Scientist: Which surface of this Microbacteriaceae shikimate kinase does the nanobody cover?

The target is: MSASPITEPIVFIGPMASGKSSIGRRVAKQLGVPFVDSDKVFVAEHGVIADYFTSHGEQAFRDREADVVEALLLQSRADLASGQPSVIALGGGAIVSERTRANLADAHIVLVMTTEEAVLGRSNLSSRPLLANDPGAWSRILAERLPLYKQLASATFDTSRLPKDQIANSITAWVEAGCQPDESSTRRNGHDRINA

The starting binder is: EVQVVESGGGLVQPGGSLRLSCAASGFTFLPRLDYIAWYRQAPGNQHERVAIINGGGSTNYPDSVKGRFTISRDNAKNTGYLQMNSLKSEDTAVYYCARIRFGLGSPDFYYYWGQGTQVTVSS

This is the structural model for those sequences.
């Protein structure tokens, strides 16, 4: 481990449309490590998520999602010695699973946030039909999940006001400095804190 | 604001039939992404999904109701239906309609729930 500051897997979480996969991919490239999107791995292994949900229900989907995330964490951790741990981006709802939250306890968690205004102002809103037909849905979903995101986050970055390249540079710098929990984090030596 | 309202519940004898309706308002209907499901909850039990229909008309049912319950949808009226035949005492529950929207290329989904309608099957 002579040249890498990365001591645990780096995982990106955050609400839908925050840019977490785009930013995570850029950060992985800057660090010279692989990038993996857990939703794409799920689809490759199990098929289209909506079809899986229809056939097996939500709990089965969350259980298989948690299996995928756990396998990705184990592989990334195994690759630490070679300096090639994958950066992992999770689906916005993956942290709903208590099992997944437990498996993330030792990972370096990057929370990528944005604002409702920024999400609704994007020109590609048609690719987000949940939001196009119920613009308040984003904030309601976020309100349900935000305590869980805050419980997990090592560092939080907001994409609403800065270009993606600038945010990615800041995250990469944070990783190179040793992934220390930032001032907004409740994660410090096993401490948990939920901000209301 | 999205509102989901169930109707058609009531008291029926074993072997009878009921048809539940699920009307939605404030919900711009996107057939490929908007699913309709029915759940039920008997006293002391957890919610059980009893039917789902996707945007393309494909359906799924648990073994407990398969062959007796049929979900359908009328896209023009933004309304879903649950036809319940050969009703049994164990079908007694509050029935909830859910509208479920899935994102394009995203695993995100969200439920819009109705208030529930009581179905009582009593000999």
């Amino acid at each position: 481990m002579s040249a890498s500051p990365i001591t645990e897997p780096i995982v990106f979480i955050g609400p839908m449309a925050s840019g977490k996969s785009s930013i995570g991919r850029r950060v992985a490239k800057q660090l010279g490590v692989p990038f993996v999107d857990s939703d794409k791995v799920f689809v490759a292994e199990h098929g289209v998520i909506a079809d899986y949900f229809t056939s097996h229900g939500e709990q089965a989907f969350r259980d298989r999602e948690a299996d995928v995330v756990e396998a990705l964490l184990l592989q990334s951790r195994a690759d630490l010695a070679s300096g090639q741990p994958s950066v992992i981006a999770l689906g916005g709802g993956a942290i709903v699973s208590e099992r997944t939250r437990a498996n993330l306890a030792d990972a370096h968690i990057v929370l990528v946030m944005t604002t409702e205004e920024a999400v609704l102002g994007r020109s590609n809103l048609s690719s987000r039909p949940l939001l196009a037909n119920d613009p308040g849905a984003w904030s309601r979903i976020l309100a349900e999940r935000l305590p869980l995101y805050k419980q997990l986050a090592s560092a939080t970055f907001d994409t609403s006001r800065l270009p993606k390249d600038q945010i990615a540079n800041s995250i990469t710098a944070w990783v190179e400095a040793g992934c220390q929990p930032d001032e907004s984090s409740t994660r410090r030596n096993g401490h948990d804190r939920i901000n209301a | 604001e999205v509102q989901v309202v169930e109707s058609g519940g009531g008291l029926v004898q074993p072997g009878g039939s009921l048809r539940l309706s699920c009307a939605a308002s404030g919900f711009t209907f996107l057939p490929r992404l908007d699913y309709i499901a029915w759940y039920r909850q008997a006293p002391g039990n957890q919610h059980e999904r009893v039917a789902i229909i996707n945007g393309g008309g494909s359906t799924n049912y648990p073994d407990s109701v398969k062959g007796r319950f049929t979900i359908s949808r009328d896209n023009a009226k933004n309304t879903g239906y649950l036809q319940m035949n050969s009703l049994k005492s164990e079908d007694t529950a509050v029935y909830y309609c859910a509208r479920i929207r899935f994102g394009l290329g995203s695993p995100d989904f969200y439920y819009y729930w109705g208030q529930g309608t009581q179905v009582t099957v009593s000999s």

Colleague: A largely helical one. The binder's CDR3 loop reaches from the target's aromatic Phe53 and Phe61, past several charged residues, to its Pro129 and Leu130, with CDR1 and CDR2 alongside. All structures and outcomes here are predicted, not measured. Numbering is sequential along each chain, with no antibody scheme.

Scientist: Does the binder gain or lose affinity with threonine 28 to glutamine, isoleucine 52 to threonine and phenylalanine 102 to methionine?

Colleague: It loses predicted affinity, so the start remains our working design. Binder positions 52 and 102 both let go of target Phe53, and binder Arg49 loses its hydrogen bonds to the backbone there. Loosening that patch may be the cost.

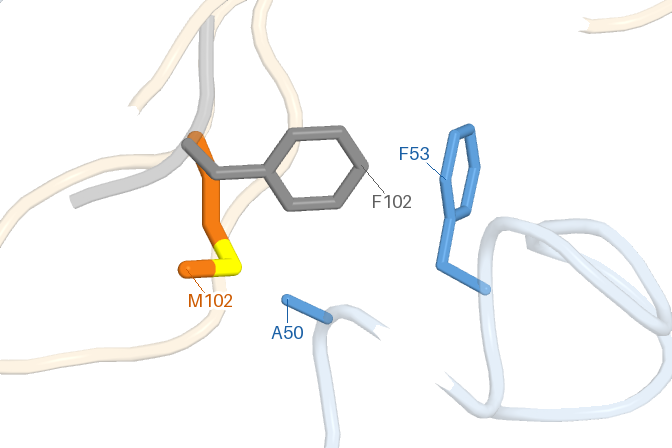
Phenylalanine 102 to methionine near target Ala50 and Phe53, with the old side chain gray, the new orange and the target blue. Dashes in these pictures mark polar contacts in a single prediction; only those that persist from model to model count as bonds in the text.

Scientist: What does leucine 104 to histidine do to the strength of the complex?

Colleague: It greatly weakens the modelled complex. Leucine lies against target Pro129, where a polar ring may fit poorly, but the variant cannot be placed reliably.

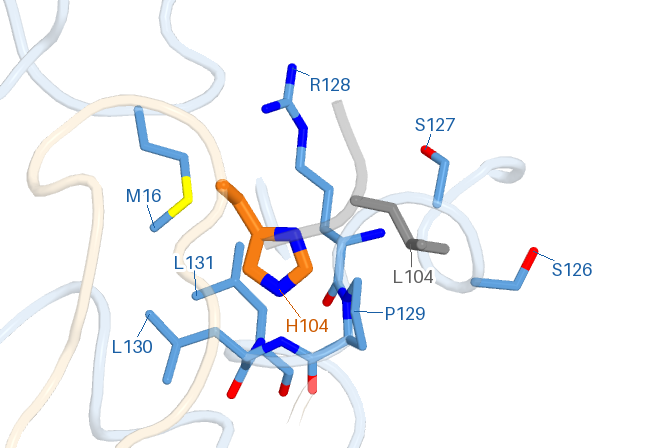
Leucine 104 to histidine, laid onto the earlier pose near target Arg128, Pro129 and Leu130.

Scientist: Is binding preserved, improved or reduced following proline 107 to serine?

Colleague: Improved, in the prediction, and this becomes the working design. Proline simply rests against target Asp39 and Ile49. Serine offers a backbone NH and a hydroxyl, hydrogen bonding to target Asp39 and Glu65 while touching Phe61. These donors probably suit the acidic site.

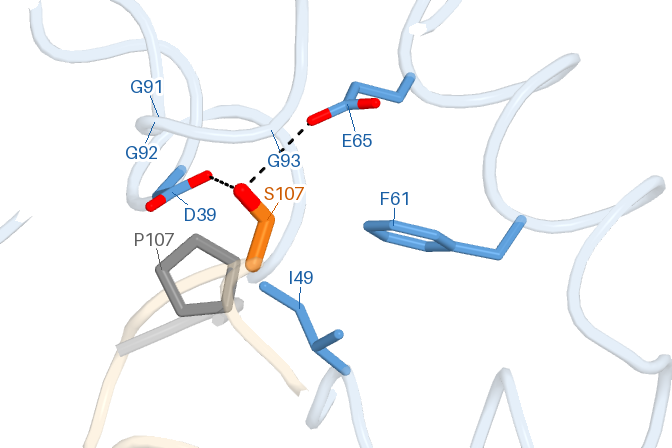
Proline 107 to serine among target Asp39, Phe61 and Glu65.

Scientist: Should serine 106 to aspartate with tyrosine 111 to valine bind worse than the working design?

Colleague: Yes, far worse by prediction, with no trustworthy structure to inspect. Valine cannot supply tyrosine's hydrogen bond to target Glu58, and aspartate might repel target Asp39. Either could matter.

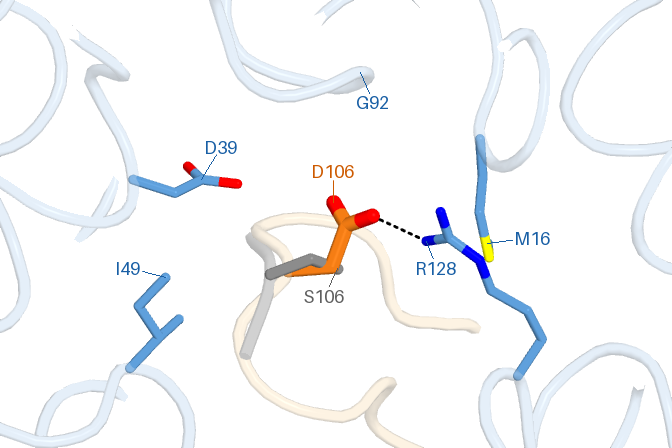
Serine 106 to aspartate near target Asp39 and Ile49.

Scientist: What is your best estimate for leucine 33 to serine with glycine 103 to glutamate?

Colleague: Stronger binding, by this estimate, and both carry forward. Binder position 33 still touches target Pro129. Where glycine hardly reaches the target, glutamate forms a salt bridge with its Arg128, hydrogen bonds to its Leu130 backbone and contacts Met16. That charge pairing plausibly helps, though neither mutation appears alone.

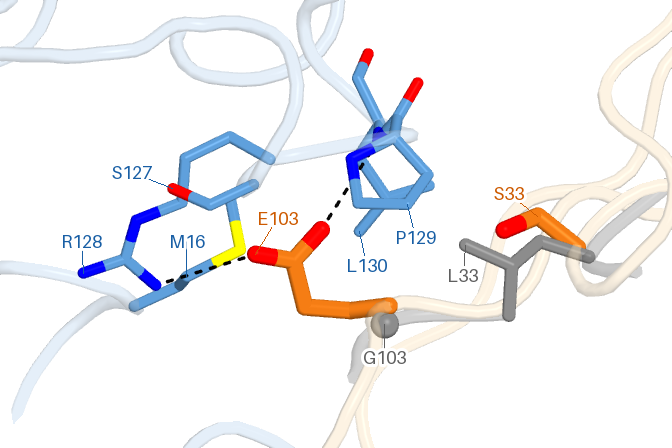
Glycine 103 to glutamate and leucine 33 to serine near target Arg128, Pro129 and Leu130.

Scientist: Could phenylalanine 27 to tryptophan, aspartate 108 to threonine and tyrosine 112 to methionine weaken the interaction?

Colleague: Yes, weakening is predicted. Threonine gives up the salt bridge to target Arg145, methionine the hydrogen bond to target Asp134, and tryptophan the contact with target Asn133. Binder Tyr110 picks up a bond to Asp134, apparently too little compensation.

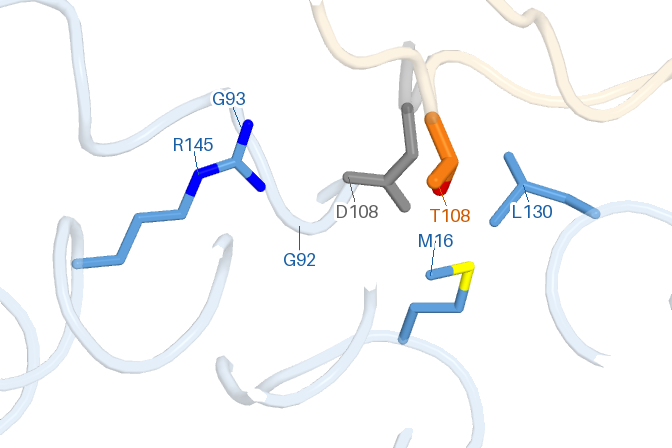
Aspartate 108 to threonine near target Met16 and Arg145.

Scientist: Is affinity gained or lost with isoleucine 52 to tyrosine and phenylalanine 109 to tryptophan?

Colleague: Computed affinity falls sharply. Both larger rings keep the same target partners, including Phe53, so the contacts don't explain it. Crowding is one possibility.

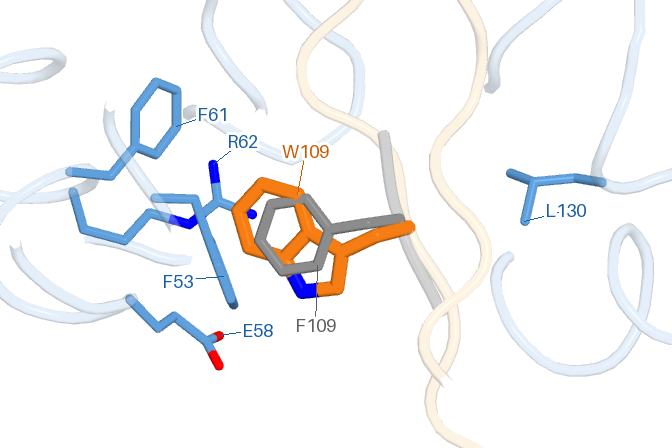
Phenylalanine 109 to tryptophan among target Phe53, Glu58, Phe61 and Arg62.

Scientist: What do arginine 101 to lysine, phenylalanine 109 to isoleucine and tyrosine 111 to phenylalanine do to the complex?

Colleague: They are predicted to weaken it greatly. Lysine loses target Pro129 and the bond to the Ala132 backbone. Isoleucine no longer reaches target Glu58 or Arg62, and phenylalanine lacks the hydroxyl that bonds to Glu58. New hydrogen bonds elsewhere seemingly cannot offset this.

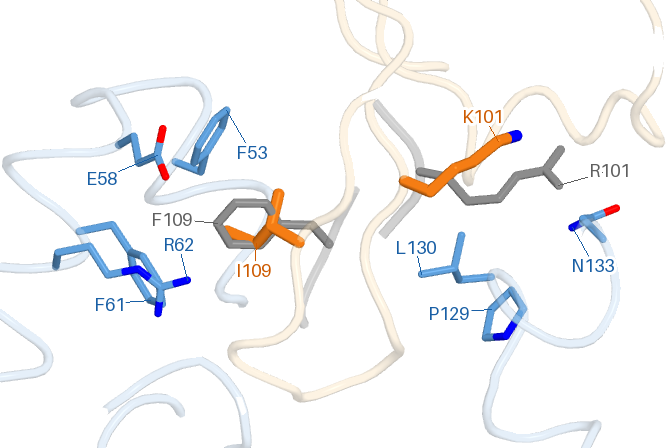
Phenylalanine 109 to isoleucine and arginine 101 to lysine, with target Glu58, Arg62 and Pro129.

Scientist: Is binding preserved, improved or reduced after phenylalanine 27 to isoleucine and phenylalanine 109 to tyrosine?

Colleague: Preserved, as modelled, so the working design stays. Tyrosine keeps the ring's contacts and adds hydrogen bonds to target Glu58 and Arg62, while isoleucine only grazes target Asn133. The new bonds may merely repay the cost of taking a hydroxyl out of water.

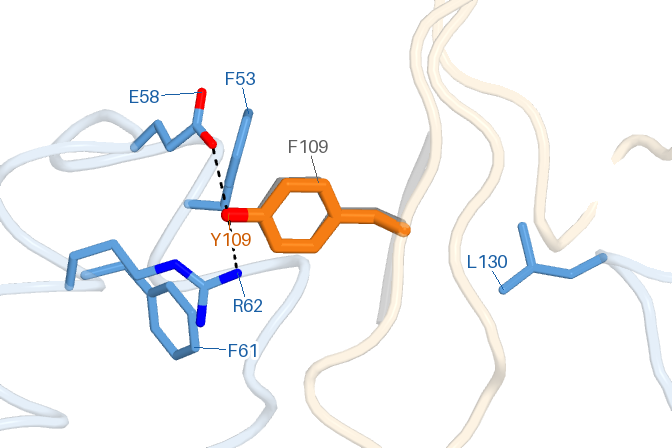
Phenylalanine 109 to tyrosine beside target Glu58 and Arg62.

Scientist: Should a variant with phenylalanine 27 to tyrosine, serine 107 to arginine and tyrosine 112 to proline bind worse?

Colleague: Yes, it is expected to be far worse, and its placement is uncertain. Arginine may be too large for serine's niche by target Asp39, while proline restricts the backbone and cannot replace tyrosine's bond to target Asp134.

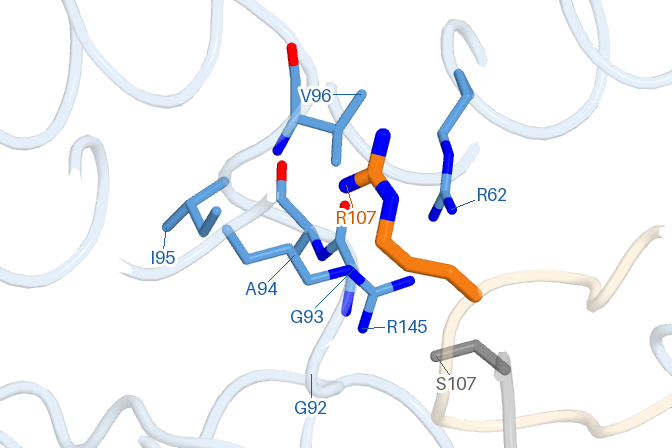
Serine 107 to arginine, laid onto the earlier pose near target Arg62, Gly93 and Arg145.

Scientist: How would you estimate phenylalanine 27 to leucine, threonine 28 to glutamine and tyrosine 35 to leucine?

Colleague: They strengthen predicted binding and join the working design. Binder position 35 trades target Ala50 for Phe53, a good hydrophobic partner for leucine, and binder Asn54 gains a hydrogen bond to target Asp51. Position 27 largely withdraws from target Asn133, while position 28 keeps its backbone bond there. No single mutation can take the credit.

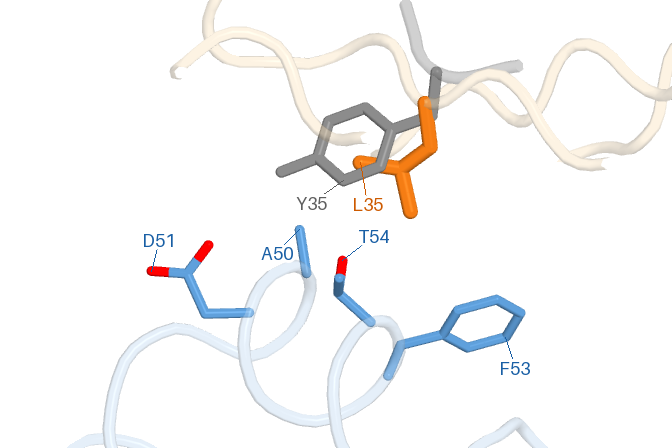
Tyrosine 35 to leucine near target Ala50, Asp51 and Phe53.

Scientist: Could asparagine 60 to arginine with tyrosine 110 to phenylalanine weaken the interaction?

Colleague: Yes, the prediction is weaker. Phenylalanine keeps target Ile141 but loses both the contact and the hydrogen bond with target Arg140. That may outweigh the new arginine's bond to target Ser55.

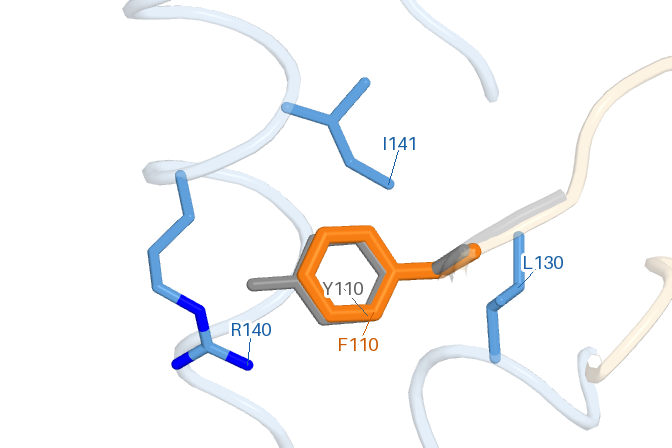
Tyrosine 110 to phenylalanine beside target Arg140 and Ile141.

Scientist: Does tyrosine 111 to tryptophan gain or lose affinity?

Colleague: It loses computed affinity. Tryptophan adds contact with target Phe53 but drops the hydrogen bond to Glu58. As a lone mutation, it suggests that bond is worth more than extra ring surface.

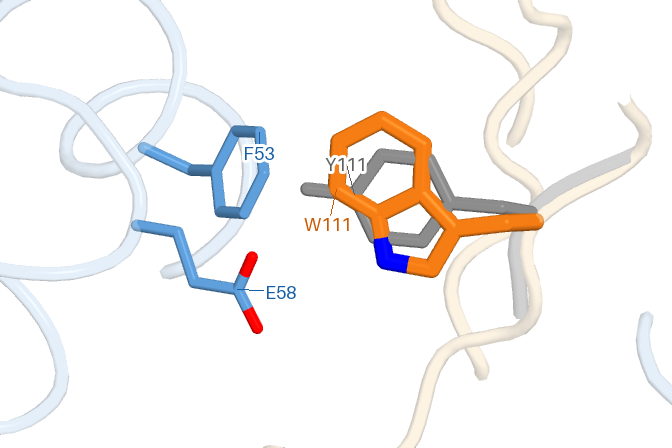
Tyrosine 111 to tryptophan beside target Phe53 and Glu58.

Scientist: What does returning glutamine 28 to threonine do to the complex?

Colleague: Nothing notable is predicted, so glutamine stays. Both bond to target Asn133 through their backbone, which may explain the tolerance. The earlier gain therefore probably comes from binder Leu27, Leu35 or both.

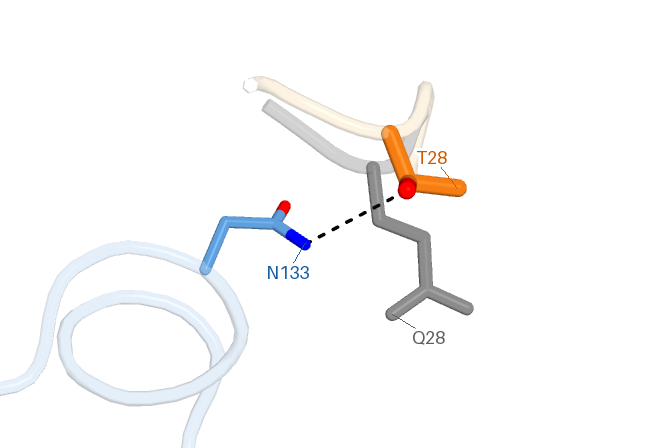
Glutamine 28 to threonine beside target Asn133.

Scientist: Is binding preserved, improved or reduced with leucine 30 to aspartate and phenylalanine 109 to isoleucine?

Colleague: Reduced, by prediction. Isoleucine again falls short of target Glu58 and Arg62. Aspartate keeps leucine's contact with target Pro129 but sets a charge against a nonpolar ring, so either mutation could contribute.

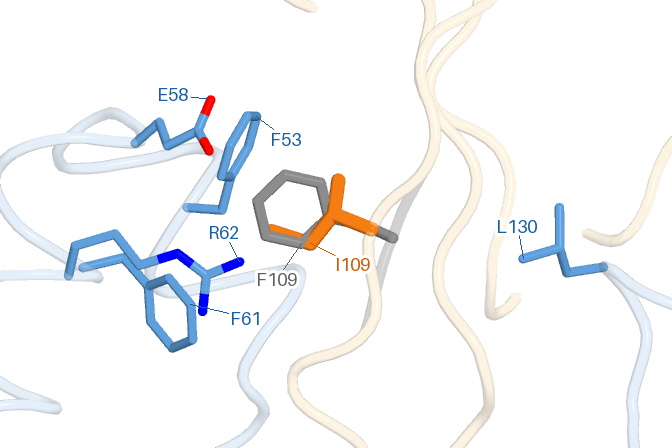
Phenylalanine 109 to isoleucine among target Phe53, Glu58, Phe61 and Arg62.

Scientist: Should serine 106 to phenylalanine, serine 107 to glutamate and aspartate 108 to histidine bind worse than the working design?

Colleague: Yes, far worse as modelled. Phenylalanine makes many new contacts, including target Met16 and Trp138, and glutamate pairs with target Arg62. But glutamate also approaches the like charges of target Asp39 and Glu65, and histidine reduces the salt bridge with target Arg145 to a hydrogen bond. Binder Phe102 leaves target Ala50 and Phe53, suggesting a displaced loop.

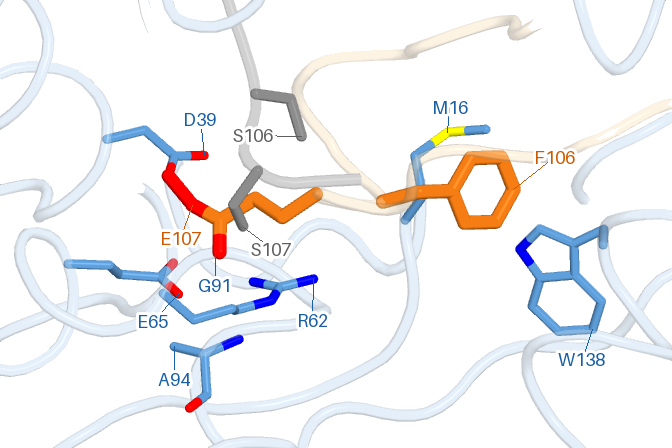
Serine 107 to glutamate and serine 106 to phenylalanine near target Asp39, Arg62, Glu65 and Trp138.

Scientist: What is your estimate for serine 33 to valine, arginine 101 to methionine and phenylalanine 102 to methionine?

Colleague: Much weaker binding is expected. Valine still touches target Pro129, but binder position 101 loses its hydrogen bonds to target Asn133 and the Pro129 backbone, and position 102 again loses target Phe53. Methionine probably replaces neither arginine's donors nor the aromatic ring.

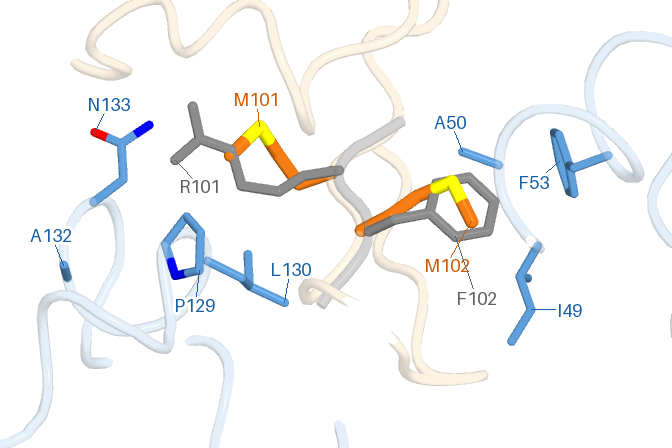
Arginine 101 to methionine and phenylalanine 102 to methionine, with target Phe53, Pro129 and Asn133.

Scientist: Which design comes out best overall?

Colleague: The one carrying Leu27, Gln28, Ser33, Leu35, Glu103 and Ser107. It is predicted to bind far better than the start, with a confidently modelled interface.

Its sequence is: EVQVVESGGGLVQPGGSLRLSCAASGLQFLPRSDLIAWYRQAPGNQHERVAIINGGGSTNYPDSVKGRFTISRDNAKNTGYLQMNSLKSEDTAVYYCARIRFELGSSDFYYYWGQGTQVTVSS

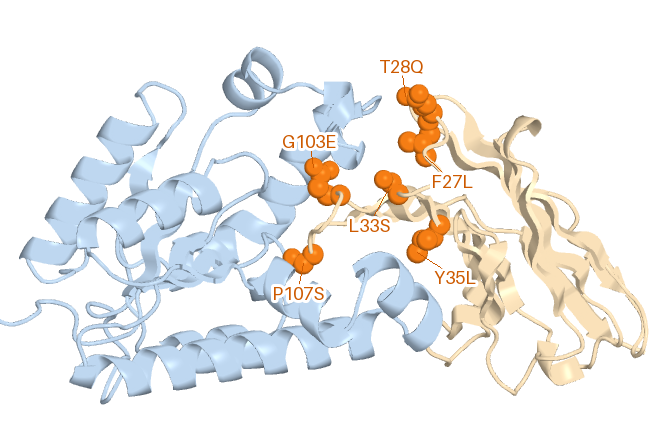
The final complex, with the target pale blue, the binder pale orange and side chains that differ from the start as orange spheres.

Scientist: So what does this target want from a binder?

Colleague: The predictions favor a small hydrogen bond donor at binder position 107, facing target Asp39 and Glu65, and acids at 103 and 108, facing target Arg128 and Arg145. They favor hydrophobic cover for target Phe53 from binder Leu35, Ile52, Phe102 and a phenylalanine or tyrosine at 109, with binder Leu104 against target Pro129. Binder Arg101 and the tyrosines at 110, 111 and 112 supply further hydrogen bonds, while position 28 accepts threonine or glutamine.

They disfavor histidine at 104, tryptophan at 111, large charged residues at 107, and trading the rings at 102 or 109 for nonaromatic chains. The evidence is clearest for positions 28, 104, 107 and 111, each mutated alone; the rest is inferred from contacts and combined mutations.